Nanobody variants against a putative pterin-4-alpha-carbinolamine dehydratase

The target is a putative pterin-4-alpha-carbinolamine dehydratase: MTEKLSDTARKTMLEPLFATGWEMVEGRDALKKSFNFKHFNAAFGWMTRVAMFAEKWDHHPEWFNVYNRVDVVLTTHDVGGLSTLDAKLARKMDGLAGLTGNS

The starting binder is a nanobody, numbered sequentially along its chain: QVQLVESGGGLVQAGGSLRLSCAASGFTIEPLLMGWYRQAPGKQRELVAAIFSDGRTLYADFVEGRFTISRGNAKNTVYLQMNSLSVEDTAVYYCATNLKYAKYKYKRYWGQGTQVTVSS

Modelled complex:
């Protein structure tokens, strides 16, 4: 079942995310990252593809879009912090950004 | 005081090599995640290479085997060996790490950057 990440799991699961630009939100056990795309269509298309996985996994991001930028925050409200679902969705967001020609 | 200082940048002709260094003070780099990033004018900062606490490495696709990240534990320094440089590699290069300062809380630290300019 979904649980808050243990100290050991955090080292394993968060290091790759920190490397690819994710950071901790100050004051929250949450991950944040800003994605910048070439134009609105690229940003929205990326969001649409992420949304398909978010719905499939029943785990949805906190996000905000203006033009080519999407600001994302990931956390698991039910456990009061980060869970494996947050890490899983973060990795998918990074992967899909590369598939859209993240440039 | 936590500090990261990059060095080794400069002007180099296409096809040339450079070795970047990132000297850390105020903390010990092993066994920490350390990363190299770059930012070209008008572009976003992007990952170049990372070395994880367990020694595994990760390289951005554009590196295509040309760069190597490594640690110098005795000198508390992380390196980026850059070979076969092209004009597209021109950027300011930064090193960075994340340090834990409380349970579940990390702060990201960046160096000041070192300019790499590749001329054709």
């Amino acid at each position: 079942m979904t649980e808050k990440l243990s100290d050991t799991a955090r080292k394993t699961m968060l290091e790759p995310l920190f490397a690819t630009g994710w950071e901790m939100v100050e004051g929250r056990d949450a991950l944040k990252k800003s994605f910048n795309f070439k134009h609105f269509n690229a940003a929205f298309g990326w969001m649409t593809r992420v949304a398909m996985f978010a719905e499939k996994w029943d785990h949805h991001p906190e996000w905000f879009n203006v033009y080519n930028r999407v600001d994302v925050v990931l956390t698991t409200h039910d456990v009061g912090g980060l869970s494996t679902l947050d890490a899983k969705l973060a990795r998918k967001m990074d992967g899909l950004a590369g598939l859209t020609g993240n440039s | 005081q936590v500090q990261l200082v990059e060095s080794g940048g400069g002007l180099v002709q296409a096809g040339g090599s450079l070795r970047l260094s990132c000297a850390a003070s105020g903390f010990t780099i092993e066994p920490l995640l350390m990363g190299w990033y770059r930012q070209a004018p008008g572009k976003q900062r992007e990952l170049v290479a990372a070395i994880f606490s367990d020694g595994r490495t990760l390289y951005a696709d554009f590196v295509e085997g040309r760069f190597t990240i490594s640690r110098g534990n005795a000198k508390n320094t992380v390196y980026l060996q850059m070979n076969s440089l092209s004009v597209e590699d021109t950027a300011v290069y930064y090193c960075a790490t994340n340090l834990k300062y409380a349970k579940y809380k990390y702060k990201r630290y960046w160096g000041q950057g070192t300019q790499v300019t590749v001329s054709s």

All structures and outcomes here come from computation, not from experiment.

Is the predicted binding of the p.Leu33Arg candidate stronger or weaker than that of the starting design?

Result: Weaker. In the binder's CDR1, Leu33 rests against target Glu15, Phe18 and Ala19. Arginine instead forms a salt bridge with target Glu23, and the binder shifts, its Leu47 leaving target Ala19. The new charge pair apparently cannot replace a nonpolar fit against this helix. The starting design stays.

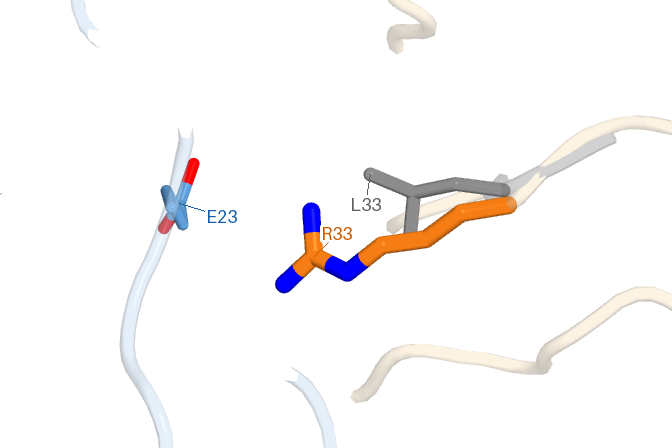
The p.Leu33Arg site near target Glu23, with the old binder laid onto the new pose, the old side chain gray, the new one orange and the target blue. The close-ups each come from a single predicted structure, whose polar contacts are dashed; a bond that most other predictions lack is treated as absent in the text.

Is complex formation predicted to be favoured or disfavoured by p.Leu32Ile + p.Leu58Gln + p.Lys107Arg?

Result: Favoured. In CDR3, Arg107 makes a salt bridge to target Glu26 where lysine had no lasting partner, and binder Tyr101 and Lys105 now reach target Gly27. Binder position 32 still lacks a steady contact, and position 58 still only grazes target Thr20. No change can take the credit alone; all three enter the best design so far.

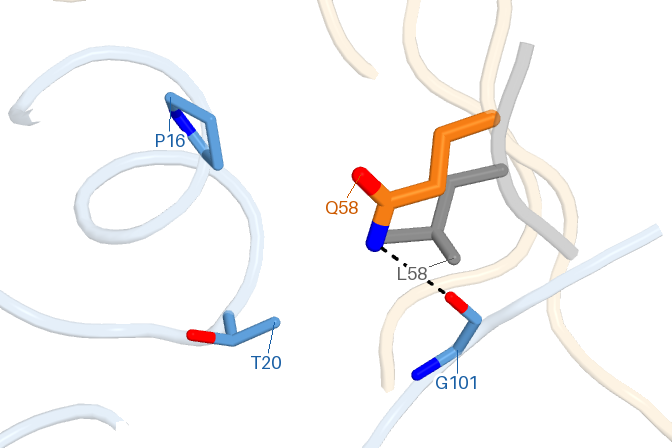
The p.Leu58Gln change beside target Pro16, Thr20 and Gly101.

Does p.Lys105Ile hurt or help predicted binding?

Result: Neither. This CDR3 residue trades contact with target Gly27 for target Asp29. Binder Tyr104 gains a backbone hydrogen bond to target Arg10, while binder Gln44 and Tyr101 lose hydrogen bonds. Gains and losses seem to cancel, and Lys105 stays.

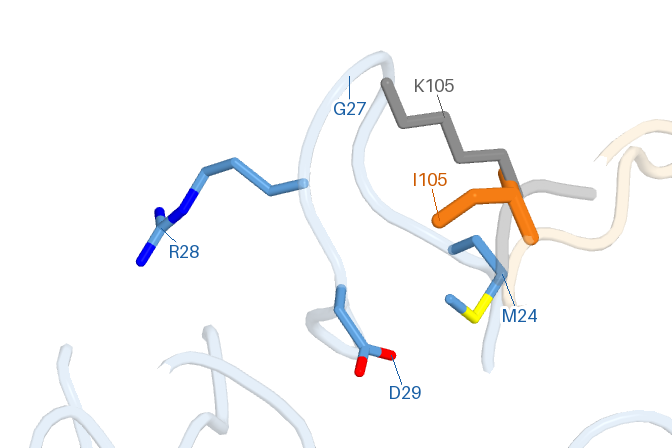
The p.Lys105Ile change with target Met24, Gly27, Arg28 and Asp29.

Which word fits the modelled binding of p.Leu33Phe + p.Arg107Lys: stronger or weaker?

Result: Stronger. In the best design so far, Leu33 touches target Glu15 and Phe18; the larger phenylalanine also covers target Ala19. Binder Arg56 gains a hydrogen bond to the backbone of target Thr12. Restoring Lys107 gives up the salt bridge to target Glu26, which therefore looks dispensable. Both changes are carried forward, their separate effects unresolved.

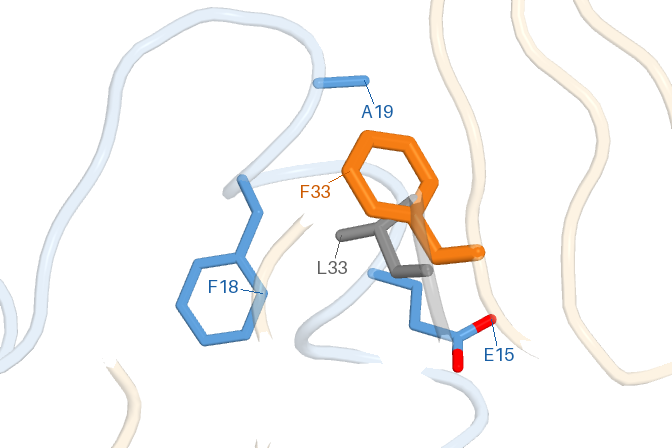
The p.Leu33Phe change against target Glu15, Phe18 and Ala19.

Is p.Tyr104Asp expected to favour or disfavour the complex?

Result: It is strongly disfavoured. Tyr104 in CDR3 lies against target Lys4, Arg10 and Asp29. Aspartate forms a salt bridge with that arginine but brings its negative charge close to Asp29. Losing the broad ring probably costs packing, and repulsion may add to the penalty. Tyr104 stays.

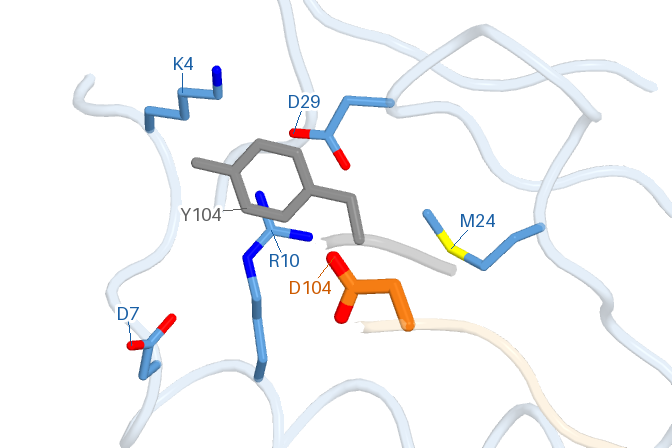
The p.Tyr104Asp change among target Lys4, Asp7, Arg10, Met24 and Asp29.

Would you say p.Phe33Tyr + p.Ser53Asp + p.Gln58His hurts or helps computed binding?

Result: It hurts greatly. Ser53 in CDR2 hydrogen-bonds to target Glu15 through both backbone and side chain; aspartate drops these bonds and pairs with target Lys11. Binder Tyr33 also loses Glu15, and His58 gives up a faint contact with target Pro16 and Thr20. Disruption around Glu15 is a plausible cause, but the changes are not separated. None is kept.

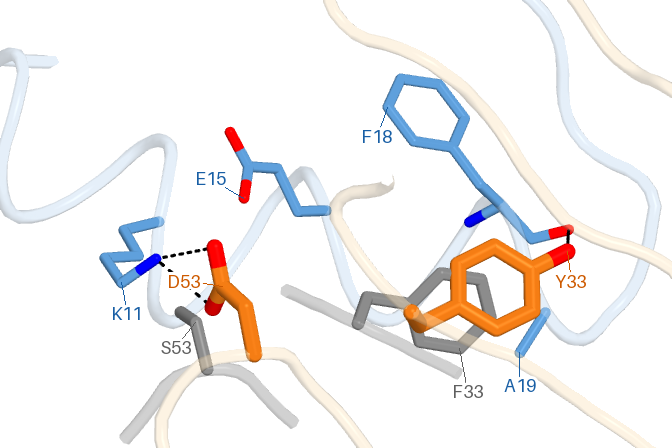
The p.Phe33Tyr + p.Ser53Asp changes with target Lys11, Glu15, Phe18 and Ala19.

Is binding predicted to be stronger or weaker with p.Arg108Met?

Result: Neither; about equal. Arg108 in CDR3 hydrogen-bonds to the backbone of target Phe18, whereas methionine finds no stable partner. Binder Ser53 also releases target Glu15, but binder Gln58 gains a hydrogen bond to the backbone of target Pro16, which may compensate. Arg108 stays.

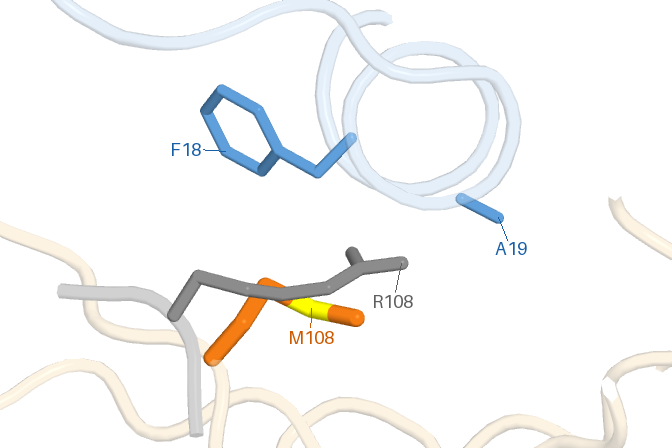
The p.Arg108Met change near target Phe18 and Ala19.

In the model, is complex formation favoured or disfavoured by p.Glu30Ala + p.Arg56Tyr + p.Tyr104Phe?

Result: Heavily disfavoured. Binder position 30 loses a marginal contact with target Lys11, and position 56 loses its hydrogen bond to the backbone of target Thr12. Binder Phe104, lacking the hydroxyl, keeps target Lys4 and Arg10 but not Asp29. The binder also moves on the target. Any of the changes could be responsible, and all are dropped.

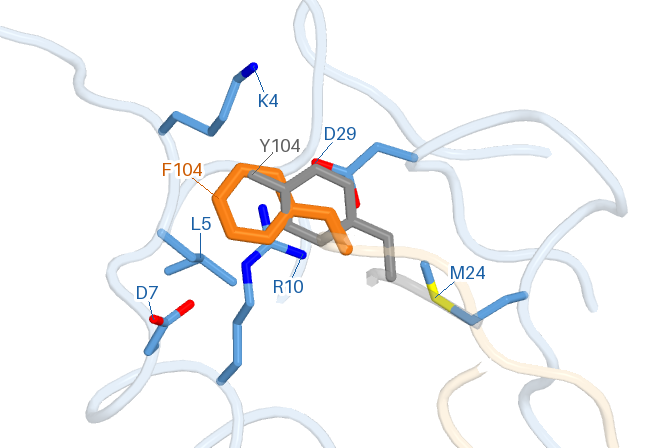
The p.Tyr104Phe change among target Lys4, Leu5, Asp7, Arg10, Met24 and Asp29.

Is p.Tyr104Ser expected to hurt or help binding?

Result: It hurts. Where the binder's tyrosine leans on target Lys4, Arg10 and Asp29, serine only brushes target Asp7, Arg10 and Met24. Serine is uncharged, so the missing ring seems costly in itself; the larger loss with aspartate fits an added charge penalty. Tyr104 stays.

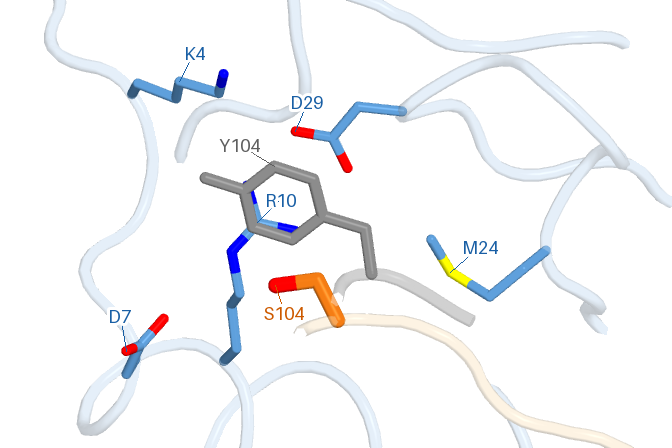
The p.Tyr104Ser change with target Lys4, Asp7, Arg10, Met24 and Asp29.

Stronger or weaker: which describes the predicted binding of p.Phe33Tyr + p.Ala50Thr + p.Ser53Thr?

Result: Much weaker. Binder Tyr33 and Thr50 gain hydrogen bonds to the backbone of target Phe18 and Ala19, respectively. However, binder positions 33 and 53 both lose target Glu15, the binder settles differently, and its framework Tyr37 loses a hydrogen bond to the Ala19 backbone. New polar contacts seem a poor trade when they displace established ones. The candidate is set aside.

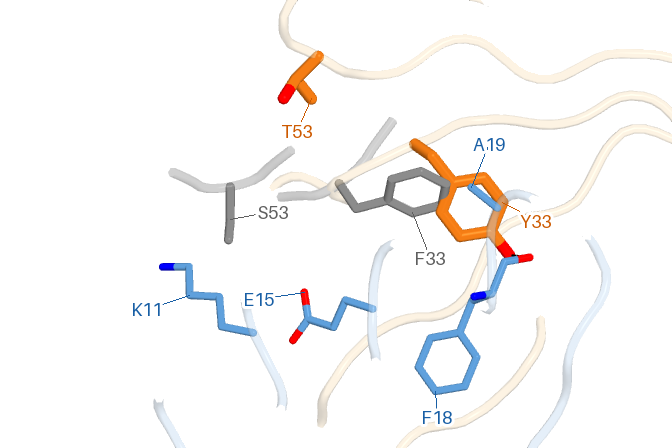
The p.Phe33Tyr + p.Ser53Thr changes beside target Lys11, Glu15, Phe18 and Ala19.

Does p.Gln58Leu + p.Asn98Phe + p.Ala102Gly favour or disfavour the modelled complex?

Result: Neither; formation is about the same. Binder Leu58 sits against target Pro16, which glutamine only skimmed. In CDR3, Phe98 meets target Phe18 as asparagine did, and position 102 remains without a steady partner. Binder Ser53 loses its hydrogen bonds to target Glu15, perhaps offsetting the added nonpolar contact. Nothing is carried forward.

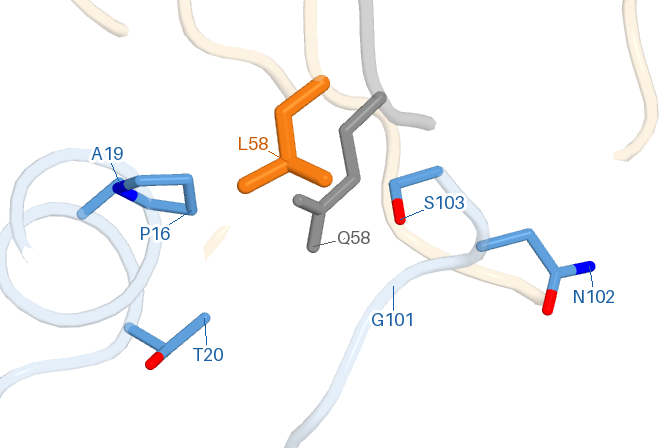
The p.Gln58Leu change with target Pro16, Ala19, Thr20, Gly101, Asn102 and Ser103.

Does p.Phe33Ile hurt or help the binder's predicted hold on the target?

Result: It hurts greatly. Binder Phe33 covers target Glu15, Phe18 and Ala19, but with isoleucine the binder cannot be placed reliably, so no new contacts explain the loss. Isoleucine branches next to the backbone, and shape may matter here as well as nonpolar character. Phe33 stays.

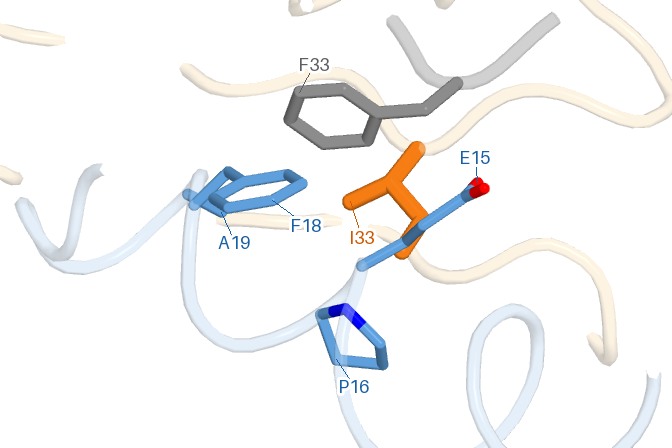
The p.Phe33Ile change with target Glu15, Pro16, Phe18 and Ala19.

Is computed binding stronger or weaker for p.Phe52Ile + p.Ser53Tyr + p.Gln58Tyr?

Result: Neither; about equal. In CDR2, Ile52 keeps target Glu15 and Pro16 but loses Ala19. Binder Tyr53 spreads over target Lys11, Thr12 and Glu15, retaining its backbone hydrogen bond, and Tyr58 lies on target Ala19 and Thr20. The binder shifts, and its Tyr37 and Arg56 lose hydrogen bonds, which may cancel the extra packing. The changes are not kept.

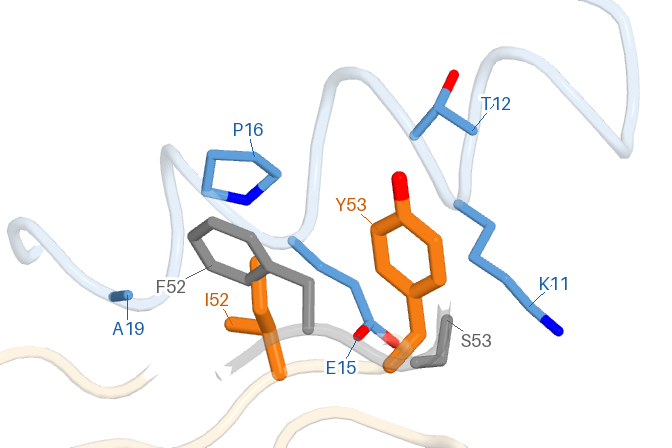
The p.Phe52Ile + p.Ser53Tyr changes along target Lys11, Thr12, Glu15, Pro16 and Ala19.

Is the complex predicted to be favoured or disfavoured by p.Ser53Arg + p.Asp54Glu?

Result: Disfavoured. Binder Arg53 replaces serine's hydrogen bonds to target Glu15 with a salt bridge, while position 54 has no lasting contact either way. Neighbouring binder Phe52 loses target Glu15 and Ala19, and Arg56 loses target Thr12. Accommodating the long arginine may loosen CDR2, though its effect is not isolated. Both changes are dropped.

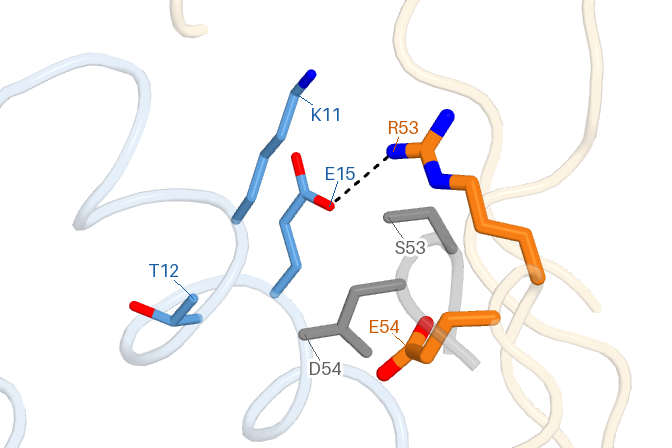
The p.Ser53Arg + p.Asp54Glu changes near target Lys11, Thr12 and Glu15.

Would you say p.Asn98Leu hurts or helps modelled binding?

Result: It helps. Both side chains at this CDR3 position touch target Phe18, but leucine offers the ring a nonpolar surface in place of a similarly sized polar amide, probably a better match. Binder Gln58 also engages target Pro16 and hydrogen-bonds to its backbone, while binder Ser53 releases target Glu15. Leu98 joins the best design so far.

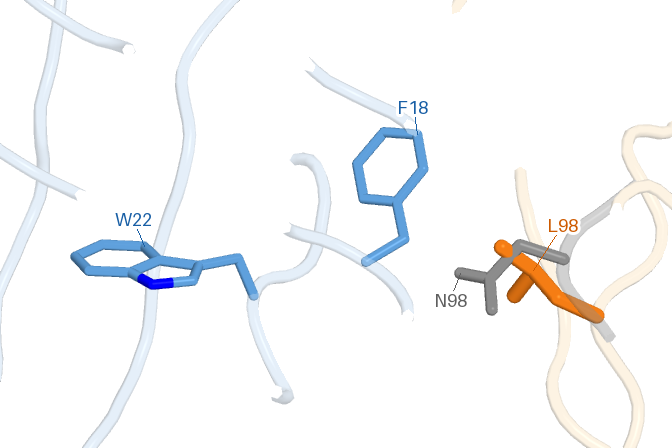
The p.Asn98Leu change beside target Phe18 and Trp22.

Which word suits the expected binding of p.Leu98Gly: stronger or weaker?

Result: Much weaker. Glycine has no side chain to maintain leucine's contact with target Phe18, and binder Leu47 also leaves target Ala19. A gap beside the ring, perhaps with a more flexible CDR3, would explain the loss. Leu98 stays.

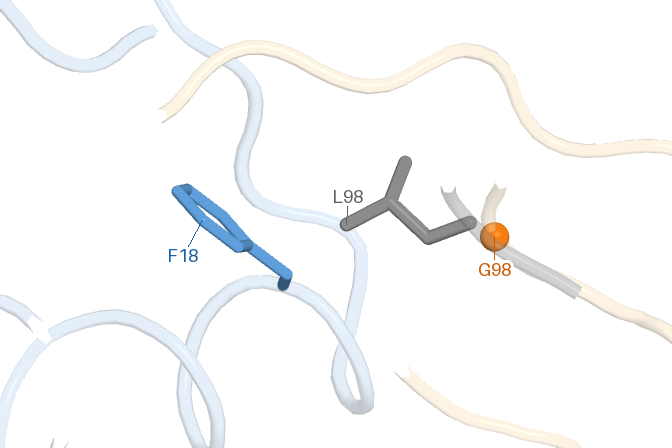
The p.Leu98Gly change beside target Phe18.

Does p.Glu30Ser + p.Ile32Leu favour or disfavour predicted complex formation?

Result: It is disfavoured. Binder position 30 has no steady partner before or after. Binder Leu32 keeps isoleucine's contact with target Glu15 and adds Phe18. Elsewhere, binder Gln58 loses its hydrogen bond to target Pro16 while Arg56 regains one to target Thr12. These contacts do not clearly explain the decline. Neither change is kept.

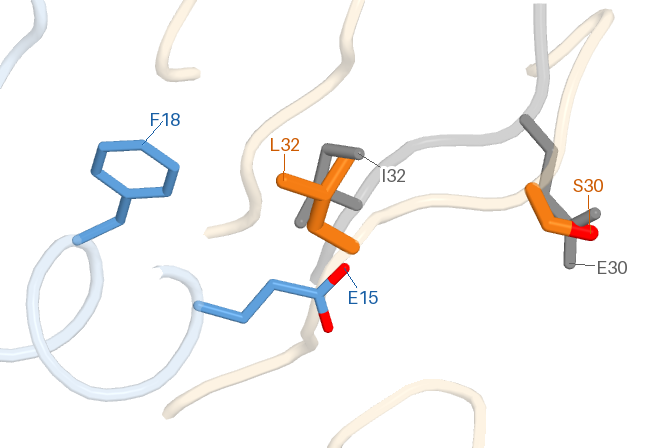
The p.Glu30Ser + p.Ile32Leu changes with target Glu15 and Phe18.

Is p.Gln58Ala + p.Tyr104Asn + p.Arg108Leu predicted to hurt or help binding?

Result: It hurts greatly. Binder Ala58 loses target Pro16. Binder Tyr104, now lying against target Met24, Arg28 and Asp29, becomes an asparagine touching only target Arg10. Binder Leu108 cannot reproduce arginine's hydrogen bonds to the backbone of target Phe18 and Trp22, or its salt bridge to Glu23. The binder shifts, probably because several anchors go at once. The candidate is set aside.

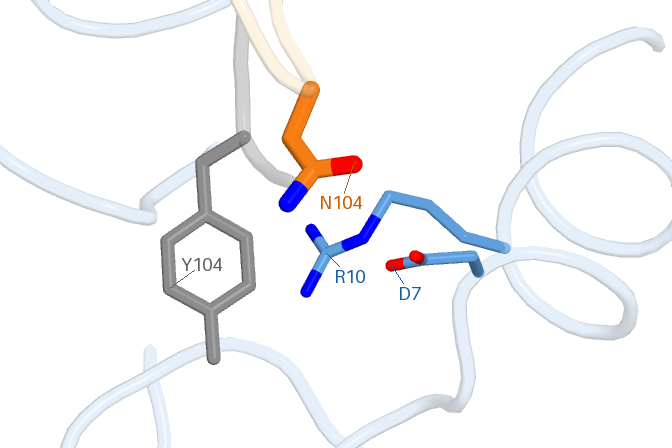
The p.Tyr104Asn change near target Asp7 and Arg10, with the old binder laid onto the new pose.

Is modelled binding stronger or weaker with p.Phe33Leu?

Result: Neither; about equal. Both binder side chains cover target Phe18 and Ala19, so an aromatic ring seems unnecessary in this setting. That cautions against crediting phenylalanine alone for the earlier gain. Phe33 stays.

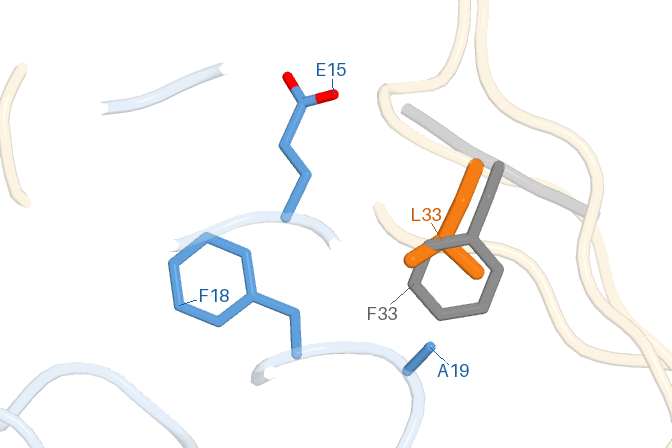
The p.Phe33Leu change against target Glu15, Phe18 and Ala19.

The best design overall carries p.Leu32Ile + p.Leu33Phe + p.Leu58Gln + p.Asn98Leu, has a confidently modelled interface and is predicted to bind far better than the start: QVQLVESGGGLVQAGGSLRLSCAASGFTIEPIFMGWYRQAPGKQRELVAAIFSDGRTQYADFVEGRFTISRGNAKNTVYLQMNSLSVEDTAVYYCATLLKYAKYKYKRYWGQGTQVTVSS

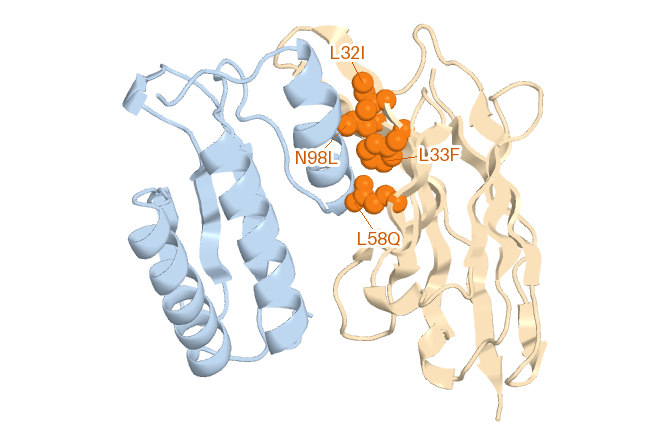
The whole final complex, with the target pale blue, the binder pale orange and side chains that differ from the start as orange spheres.

The predictions favour a binder that covers target Phe18 and Ala19 with well-fitting nonpolar side chains: phenylalanine or leucine at binder position 33, and leucine at 98. Binder Leu47 and Tyr106 complete this patch, and Tyr37 hydrogen-bonds to the target backbone, though these three are never varied. Nearby, binder Ile32 and Phe52 meet target Glu15. The predictions also favour tyrosine at binder position 104, against the target loop around Met24, Arg28 and Asp29. Binder Gln58 and Arg108 supply polar contacts, although each is replaced in some candidate with little net effect.

The predictions argue against arginine or isoleucine at binder position 33, glycine at 98, and small or acidic residues at 104. Tyrosine at 33 is suspect, but appears only alongside other changes. Above all, they discourage gaining a salt bridge or hydrogen bond at the expense of existing packing.